# Tuning an antibody against an HPr domain-containing protein

The target was an HPr domain-containing protein from Bacillaceae: MGTESVVLLPKRLSIGQINEFVNAAGSFESEILFFYQGIQINAKGLLSVNLFFLSHYSRNQNEPITLRIEGCDAQEAIKNLSLMLNGYLEQ

The starting antibody Fv, numbered sequentially along each chain, was: VH: QVQLQQWGAGLLKPSETLSLTCAVYGGSFSNYIYSWIRQPPGKGLEWIGEIIYIGIAGYNPSLKSRVTMSVDTSKNQFSLKVSSVTAADTAVYFCARIGSTVSQPRVWGKGTTVTVSS VL: QSVLTQPPSASGTPGQRVSISCSGSSSNIGSNSVWWYQQLPGTAPKLLIFNNNKRPSGVPDRFSGSKSGTSASLAISGLRSEDEADYYCAAEDVSLEAWVFGTGTKVTVL

Modelled complex:
């Protein structure tokens, strides 16, 4: 069972905030991936997600990215993780 | 099957710059993250850093001041430089490709032994 | 100095079970997943366990992993002579901003 959402990547997150997101992603059984222009990054990997966010910022792009989730808890995961990302945008 | 082939100078003097190259065969270079990991003699593994195929790199902060990684997409290669080497940089150096669905090294090179002598 | 601590050795006879502990902290195992690598003599490490307890295809089910709090464990059931190798735990550490590897455990098959 799969789902995906288009999300806006929050700017200037600290590694601690990224770890918070990655830890939340790791609590789900589903496979969780970020996609952007052919690059796919496992959202449960702290250093890869940090590098992916930095690469997106360094290209000075405000383009949205795709969050793709596949697994038995995909609906709960996409709801929870999208809410976390939106919360970072509101800070 | 994807394979990584690595090479570079294996014997260095203190203060020299270590330079290693890793080439990707039998599969795509693009859309992956690559890494260098080293293992001093009789010791455990130490992560050096990783680089996205488009050239954006992140490094172990303990080594960041001396380490540079780069890519050459036209040759399906990525490289490591470590400046100002000392005996502490003596190790087997491995290149690796990080798995697309897992966030850790999945395909490894065979390793290059680097010795820093006096 | 080592962030993740493992016993330096472990041994067993063929058919027995060997367990390897990995002790970390809240900045690594406590907040991030654990990986395990097997390294046969003279070779590159091979991924054995990812995301605490999952096996990549091709890894026998006699290898299992678990995590509790800031510690992790690898178990090898039905020990075989080809299991004689070094084993390393690994995790990402948010404070160090790096992958950290365990001190390594040499498994000997008697």

All structures and outcomes here were computed, and none was confirmed by experiment.

## Mutant 1: heavy Asn31Gly and Ile33Asp

Predicted affinity was higher with heavy Asn31Gly and Ile33Asp, and both CDR-H1 substitutions were kept. Asp33 replaced packing against target Ile41 and Ser48 with a hydrogen bond to Ser48, a natural partner for a carboxylate. Gly31 gave up contact with target Gly38, while heavy Tyr53 gained a bond to the target's Gln40 backbone. Either substitution could have been responsible.

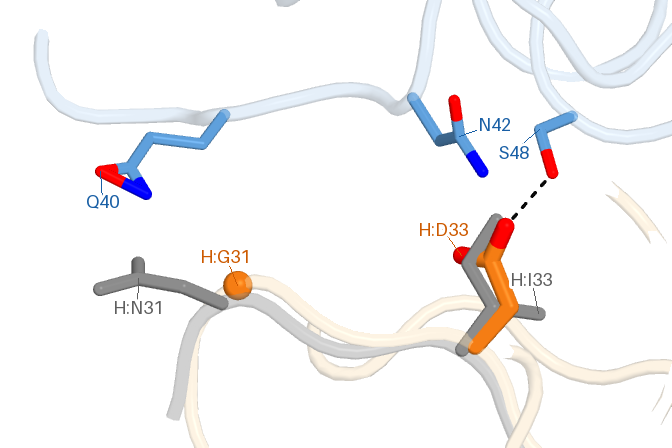
Heavy Ile33Asp and Asn31Gly, with old side chains (gray) overlaid on new (orange), near target Gln40, Asn42 and Ser48 (blue). In every panel, a dashed line is a polar contact in that particular model; only those that persist from model to model count as bonds in the text.

## Mutant 2: heavy Gly58Asp and light Asn32Gly

Pairing heavy Gly58Asp with light Asn32Gly was predicted to be strongly deleterious. No reliable pose emerged, but Gly32 lacked the amide that had bonded to target Asn19 and Asn23, and Asp58 may have put a charge beside the target's hydrophobic Leu51.

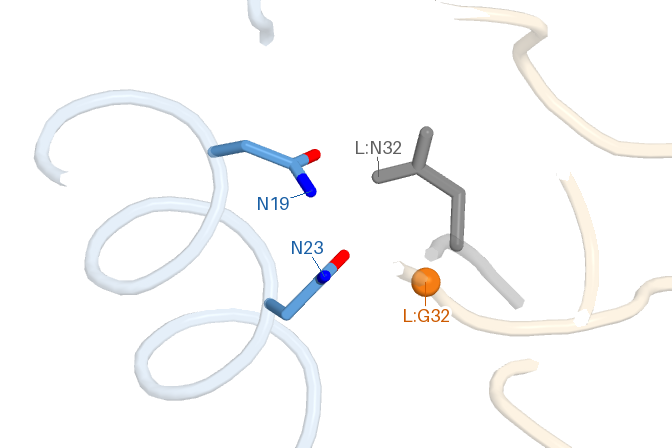
Light Asn32Gly with target Asn19 and Asn23.

## Mutant 3: heavy Ile56Pro

Heavy Ile56Pro, in CDR-H2, was predicted to be neutral and was set aside. Isoleucine had rested against target Leu51 and His56, whereas proline met Ser55 and His56, apparently an even trade.

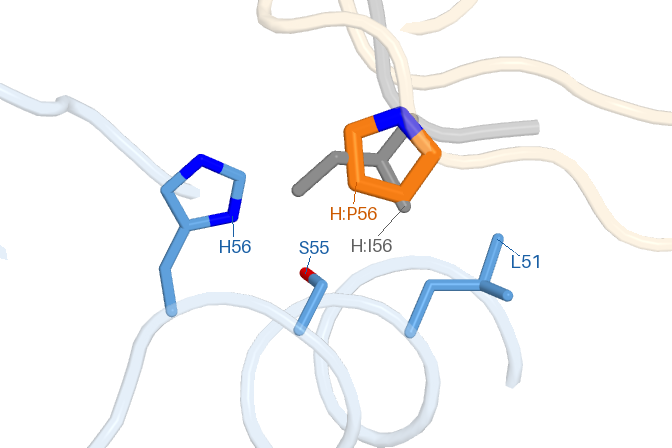
Heavy Ile56Pro with target Leu51, Ser55 and His56.

## Mutant 4: heavy Thr101Asn

The heavy Thr101Asn mutant was expected to be a stronger binder and became the best design so far. In CDR-H3, threonine had lain against target Glu31 and bonded to Lys44 through its own backbone. Asparagine kept the packing and hydrogen-bonded to both target Lys44 and the Glu29 backbone, probably helped by an amide that can donate and accept at once.

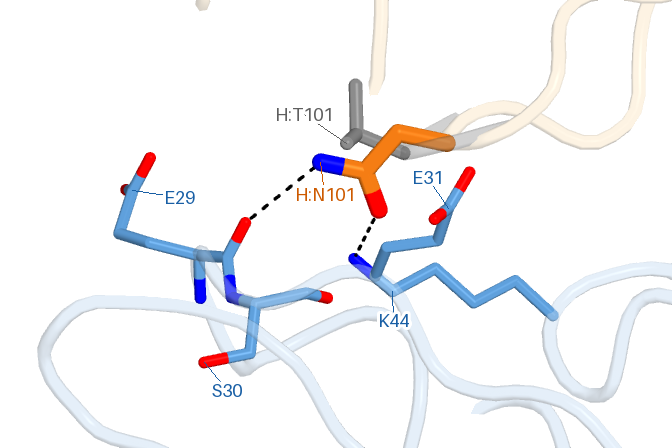
Heavy Thr101Asn with target Glu29, Ser30, Glu31 and Lys44.

## Mutant 5: light Ser31Gln and Glu92Ile

Light Ser31Gln and Glu92Ile together lowered predicted affinity. In CDR-L3, Ile92 touched target Leu46 and Leu47 but could not reproduce glutamate's hydrogen bonds to their backbone. In CDR-L1, Gln31 lost a backbone bond to target Asn23, so both may have contributed.

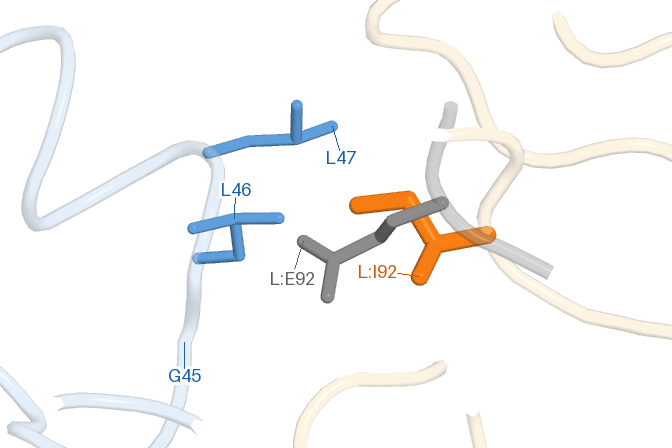
Light Glu92Ile with target Gly45, Leu46 and Leu47.

## Mutant 6: heavy Ile56Pro and light Trp99Tyr

Heavy Ile56Pro with light Trp99Tyr was predicted to be beneficial, and both were carried forward. Pro56 shifted contact from target Leu51 to Ser55 and His56, while the smaller Tyr99 only grazed target Leu47, where tryptophan had packed. Heavy Asp33 also settled against target Ser48. Proline's earlier neutrality hinted at a role for tyrosine, but the background had changed, and the contacts offered no clear explanation.

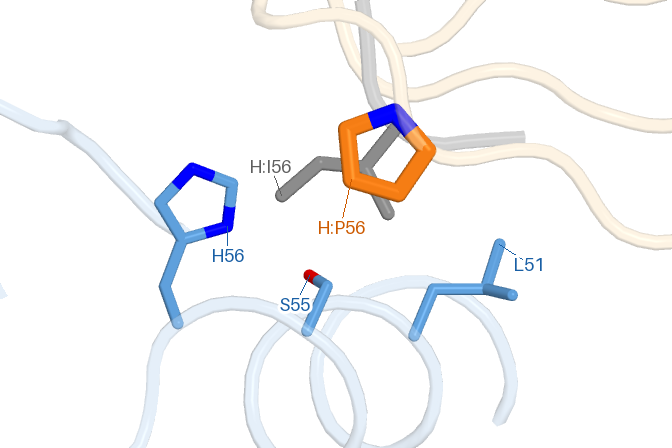
Heavy Ile56Pro beside target Leu51, Ser55 and His56.

## Mutant 7: light Asn32Asp

Predicted affinity was much lower with light Asn32Asp alone. Asparagine had hydrogen-bonded to target Asn19 and Asn23; aspartate bonded to neither, and light Val94 lost its packing against target Ile15 and Asn19. Aspartate is similar in shape but charged and lacks a side-chain donor, suggesting that this site needed the neutral amide.

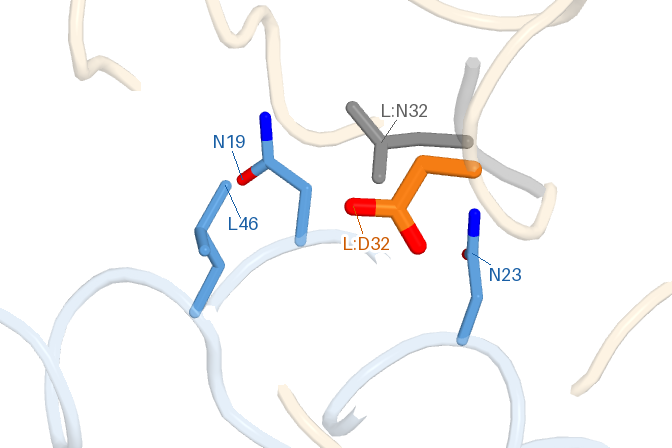
Light Asn32Asp with target Asn19, Asn23 and Leu46.

## Mutant 8: heavy Gly31Pro and Asn101Thr

With heavy Gly31Pro and Asn101Thr, the antibody was expected to be a weaker binder. Proline, which has no backbone NH, packed against target Gln40 where glycine had made a backbone hydrogen bond. Restoring Thr101 removed the side-chain bonds to target Glu29 and Lys44, plausibly undoing the gain of mutant 4.

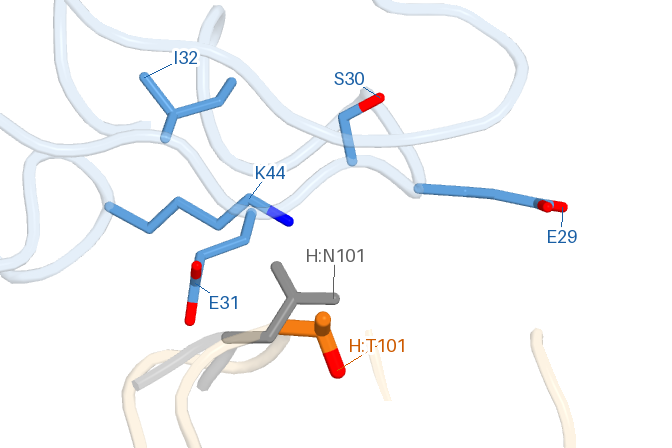
Heavy Asn101Thr with target Glu29 through Ile32 and Lys44.

## Mutant 9: heavy Ala57Gly and light Ser31Thr

Heavy Ala57Gly plus light Ser31Thr gave far lower predicted affinity. Ala57 had only brushed target Leu51, and the Ser31 backbone had bonded to target Asn23. The mutant could not be placed confidently, leaving the cause unclear.

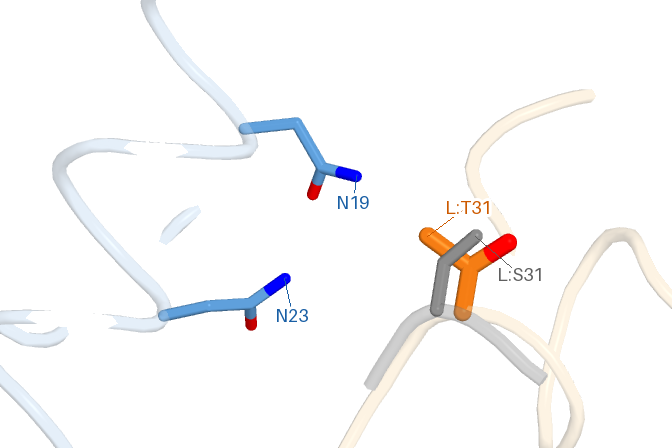
Light Ser31Thr with target Asn19 and Asn23.

## Mutant 10: heavy Tyr53Ser and light Ala98Tyr

Combining heavy Tyr53Ser and light Ala98Tyr was predicted to be highly deleterious, and the pose was uncertain. Serine was probably too short to replace tyrosine's contacts with target Ile39 and the Gln40 backbone. Tyr98 may also have crowded a spot where alanine had just reached target Leu47.

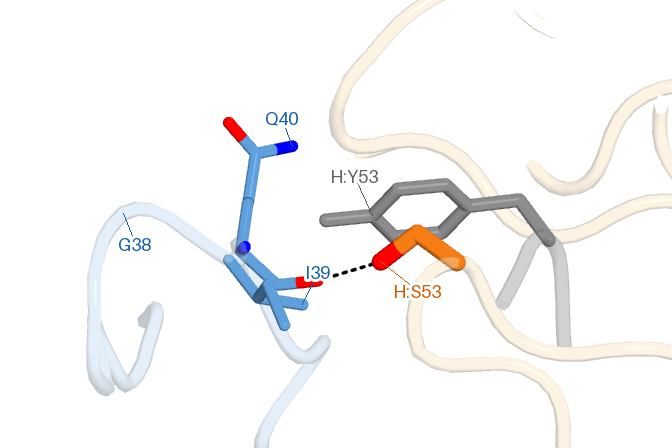
Heavy Tyr53Ser with target Gly38, Ile39 and Gln40.

## Mutant 11: heavy Gly58Ile and light Glu92Trp

A much weaker binder was expected from heavy Gly58Ile with light Glu92Trp. Both added hydrophobic contact, Ile58 with target Leu47 and Leu51, and Trp92 with target Leu46 and Leu47. However, glutamate's bond to the Leu46 backbone disappeared, as did heavy Asn101's bond to target Lys44. The extra bulk may have disturbed the wider fit.

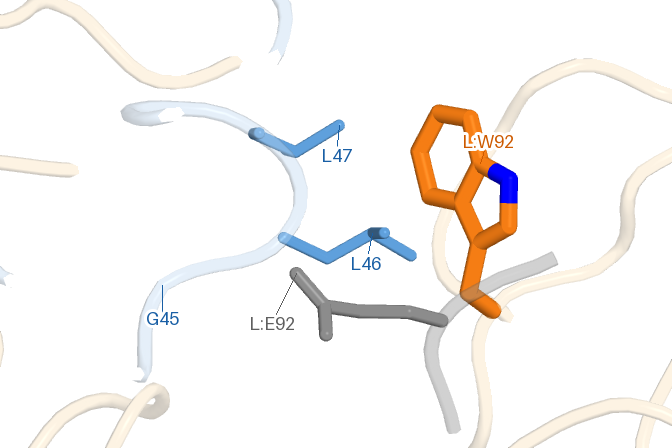
Light Glu92Trp with target Gly45, Leu46 and Leu47.

## Mutant 12: light Ser31Ala

Light Ser31Ala left predicted affinity about the same and was not kept. Alanine preserved the backbone bond to target Asn23 and added one to Asn19, so serine's hydroxyl appeared dispensable.

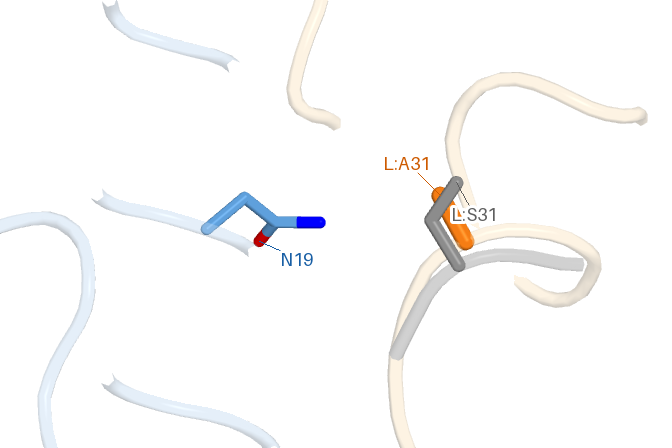
Light Ser31Ala with target Asn19.

## Mutant 13: heavy Ser103Thr and light Ser31Thr

Predicted affinity was sharply lower for heavy Ser103Thr with light Ser31Thr. Thr103 packed more closely than serine against target Lys44 and Gly45, but heavy Gly99 lost its bond to target Asn42, and Thr31 lost the bond to target Asn23. Threonine's branching may have fitted poorly at either site.

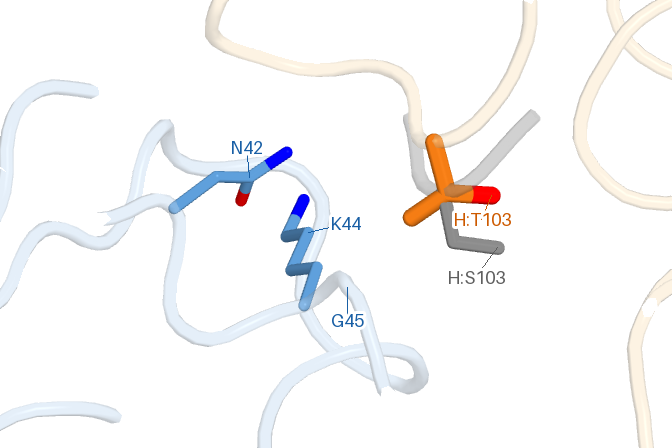
Heavy Ser103Thr with target Asn42, Lys44 and Gly45.

## Mutant 14: heavy Glu50Gln and Ala57Ser

The CDR-H2 pair heavy Glu50Gln and Ala57Ser was predicted to be deleterious. Local contacts did not explain this: Gln50 still lay against target Leu47, and Ser57 still skimmed target Leu51. Elsewhere, heavy Tyr53 and light Asn32 lost their bonds to target Gln40 and Asn23, respectively.

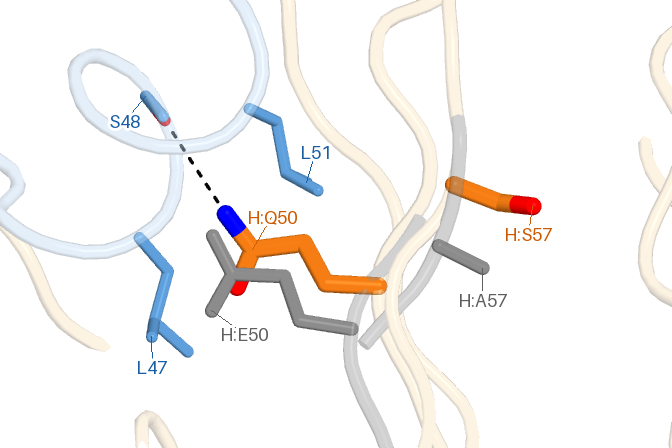
Heavy Glu50Gln and Ala57Ser with target Leu47, Ser48 and Leu51.

## Mutant 15: heavy Asn101Tyr and light Val94Ser

Heavy Asn101Tyr and light Val94Ser were expected to make a far weaker binder. Tyr101 lay against target Ser30 and Glu31 but lacked asparagine's side-chain bonds. Small, polar Ser94 gave up valine's packing against target Ile15, Asn19 and Leu46. Either loss could have mattered.

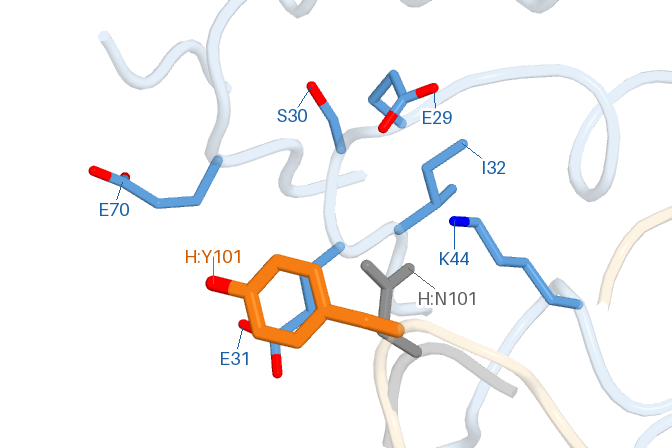
Heavy Asn101Tyr with target Glu29 through Ile32, Lys44 and Glu70.

## The best design

Mutant 6 was best overall, with predicted affinity far above the start. It carried heavy Asn31Gly, Ile33Asp, Ile56Pro and Thr101Asn, plus light Trp99Tyr.

Its sequence was: VH: QVQLQQWGAGLLKPSETLSLTCAVYGGSFSGYDYSWIRQPPGKGLEWIGEIIYIGPAGYNPSLKSRVTMSVDTSKNQFSLKVSSVTAADTAVYFCARIGSNVSQPRVWGKGTTVTVSS VL: QSVLTQPPSASGTPGQRVSISCSGSSSNIGSNSVWWYQQLPGTAPKLLIFNNNKRPSGVPDRFSGSKSGTSASLAISGLRSEDEADYYCAAEDVSLEAYVFGTGTKVTVL

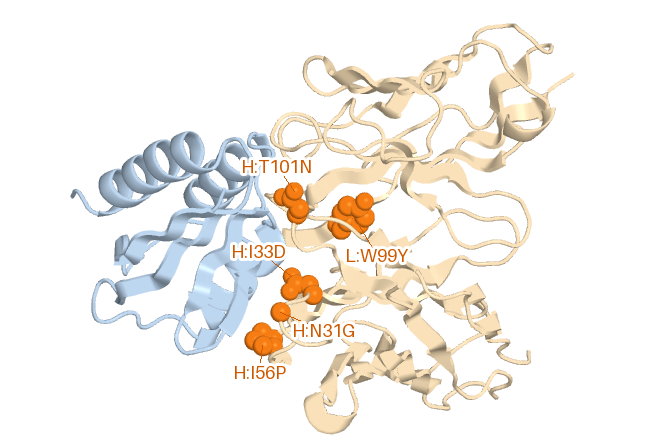
The final complex, with the target pale blue, the antibody pale orange and substituted side chains as orange spheres.

## What this target wants

The predictions favored well-placed hydrogen bonds. Single substitutions supported amides at light 32, facing target Asn19 and Asn23, and heavy 101, facing target Glu29 and Lys44. Paired substitutions pointed less firmly to carboxylates at heavy 33, for target Ser48, and light 92, for the target's Leu46 backbone.

In the favored design, nonpolar packing accompanied these bonds: heavy Trp47 on target Leu47, heavy Ile52 on target Leu51 and Phe52, heavy Tyr53 on target Ile39, and light Val94 on target Ile15 and Leu46. Light 31 tolerated serine or alanine.

The predictions disfavored aspartate at light 32. With less certainty about each substitution's share, they also argued against enlarging light 31 or heavy 58, making light 92 hydrophobic, and shrinking heavy Tyr53 or light Val94 to serine.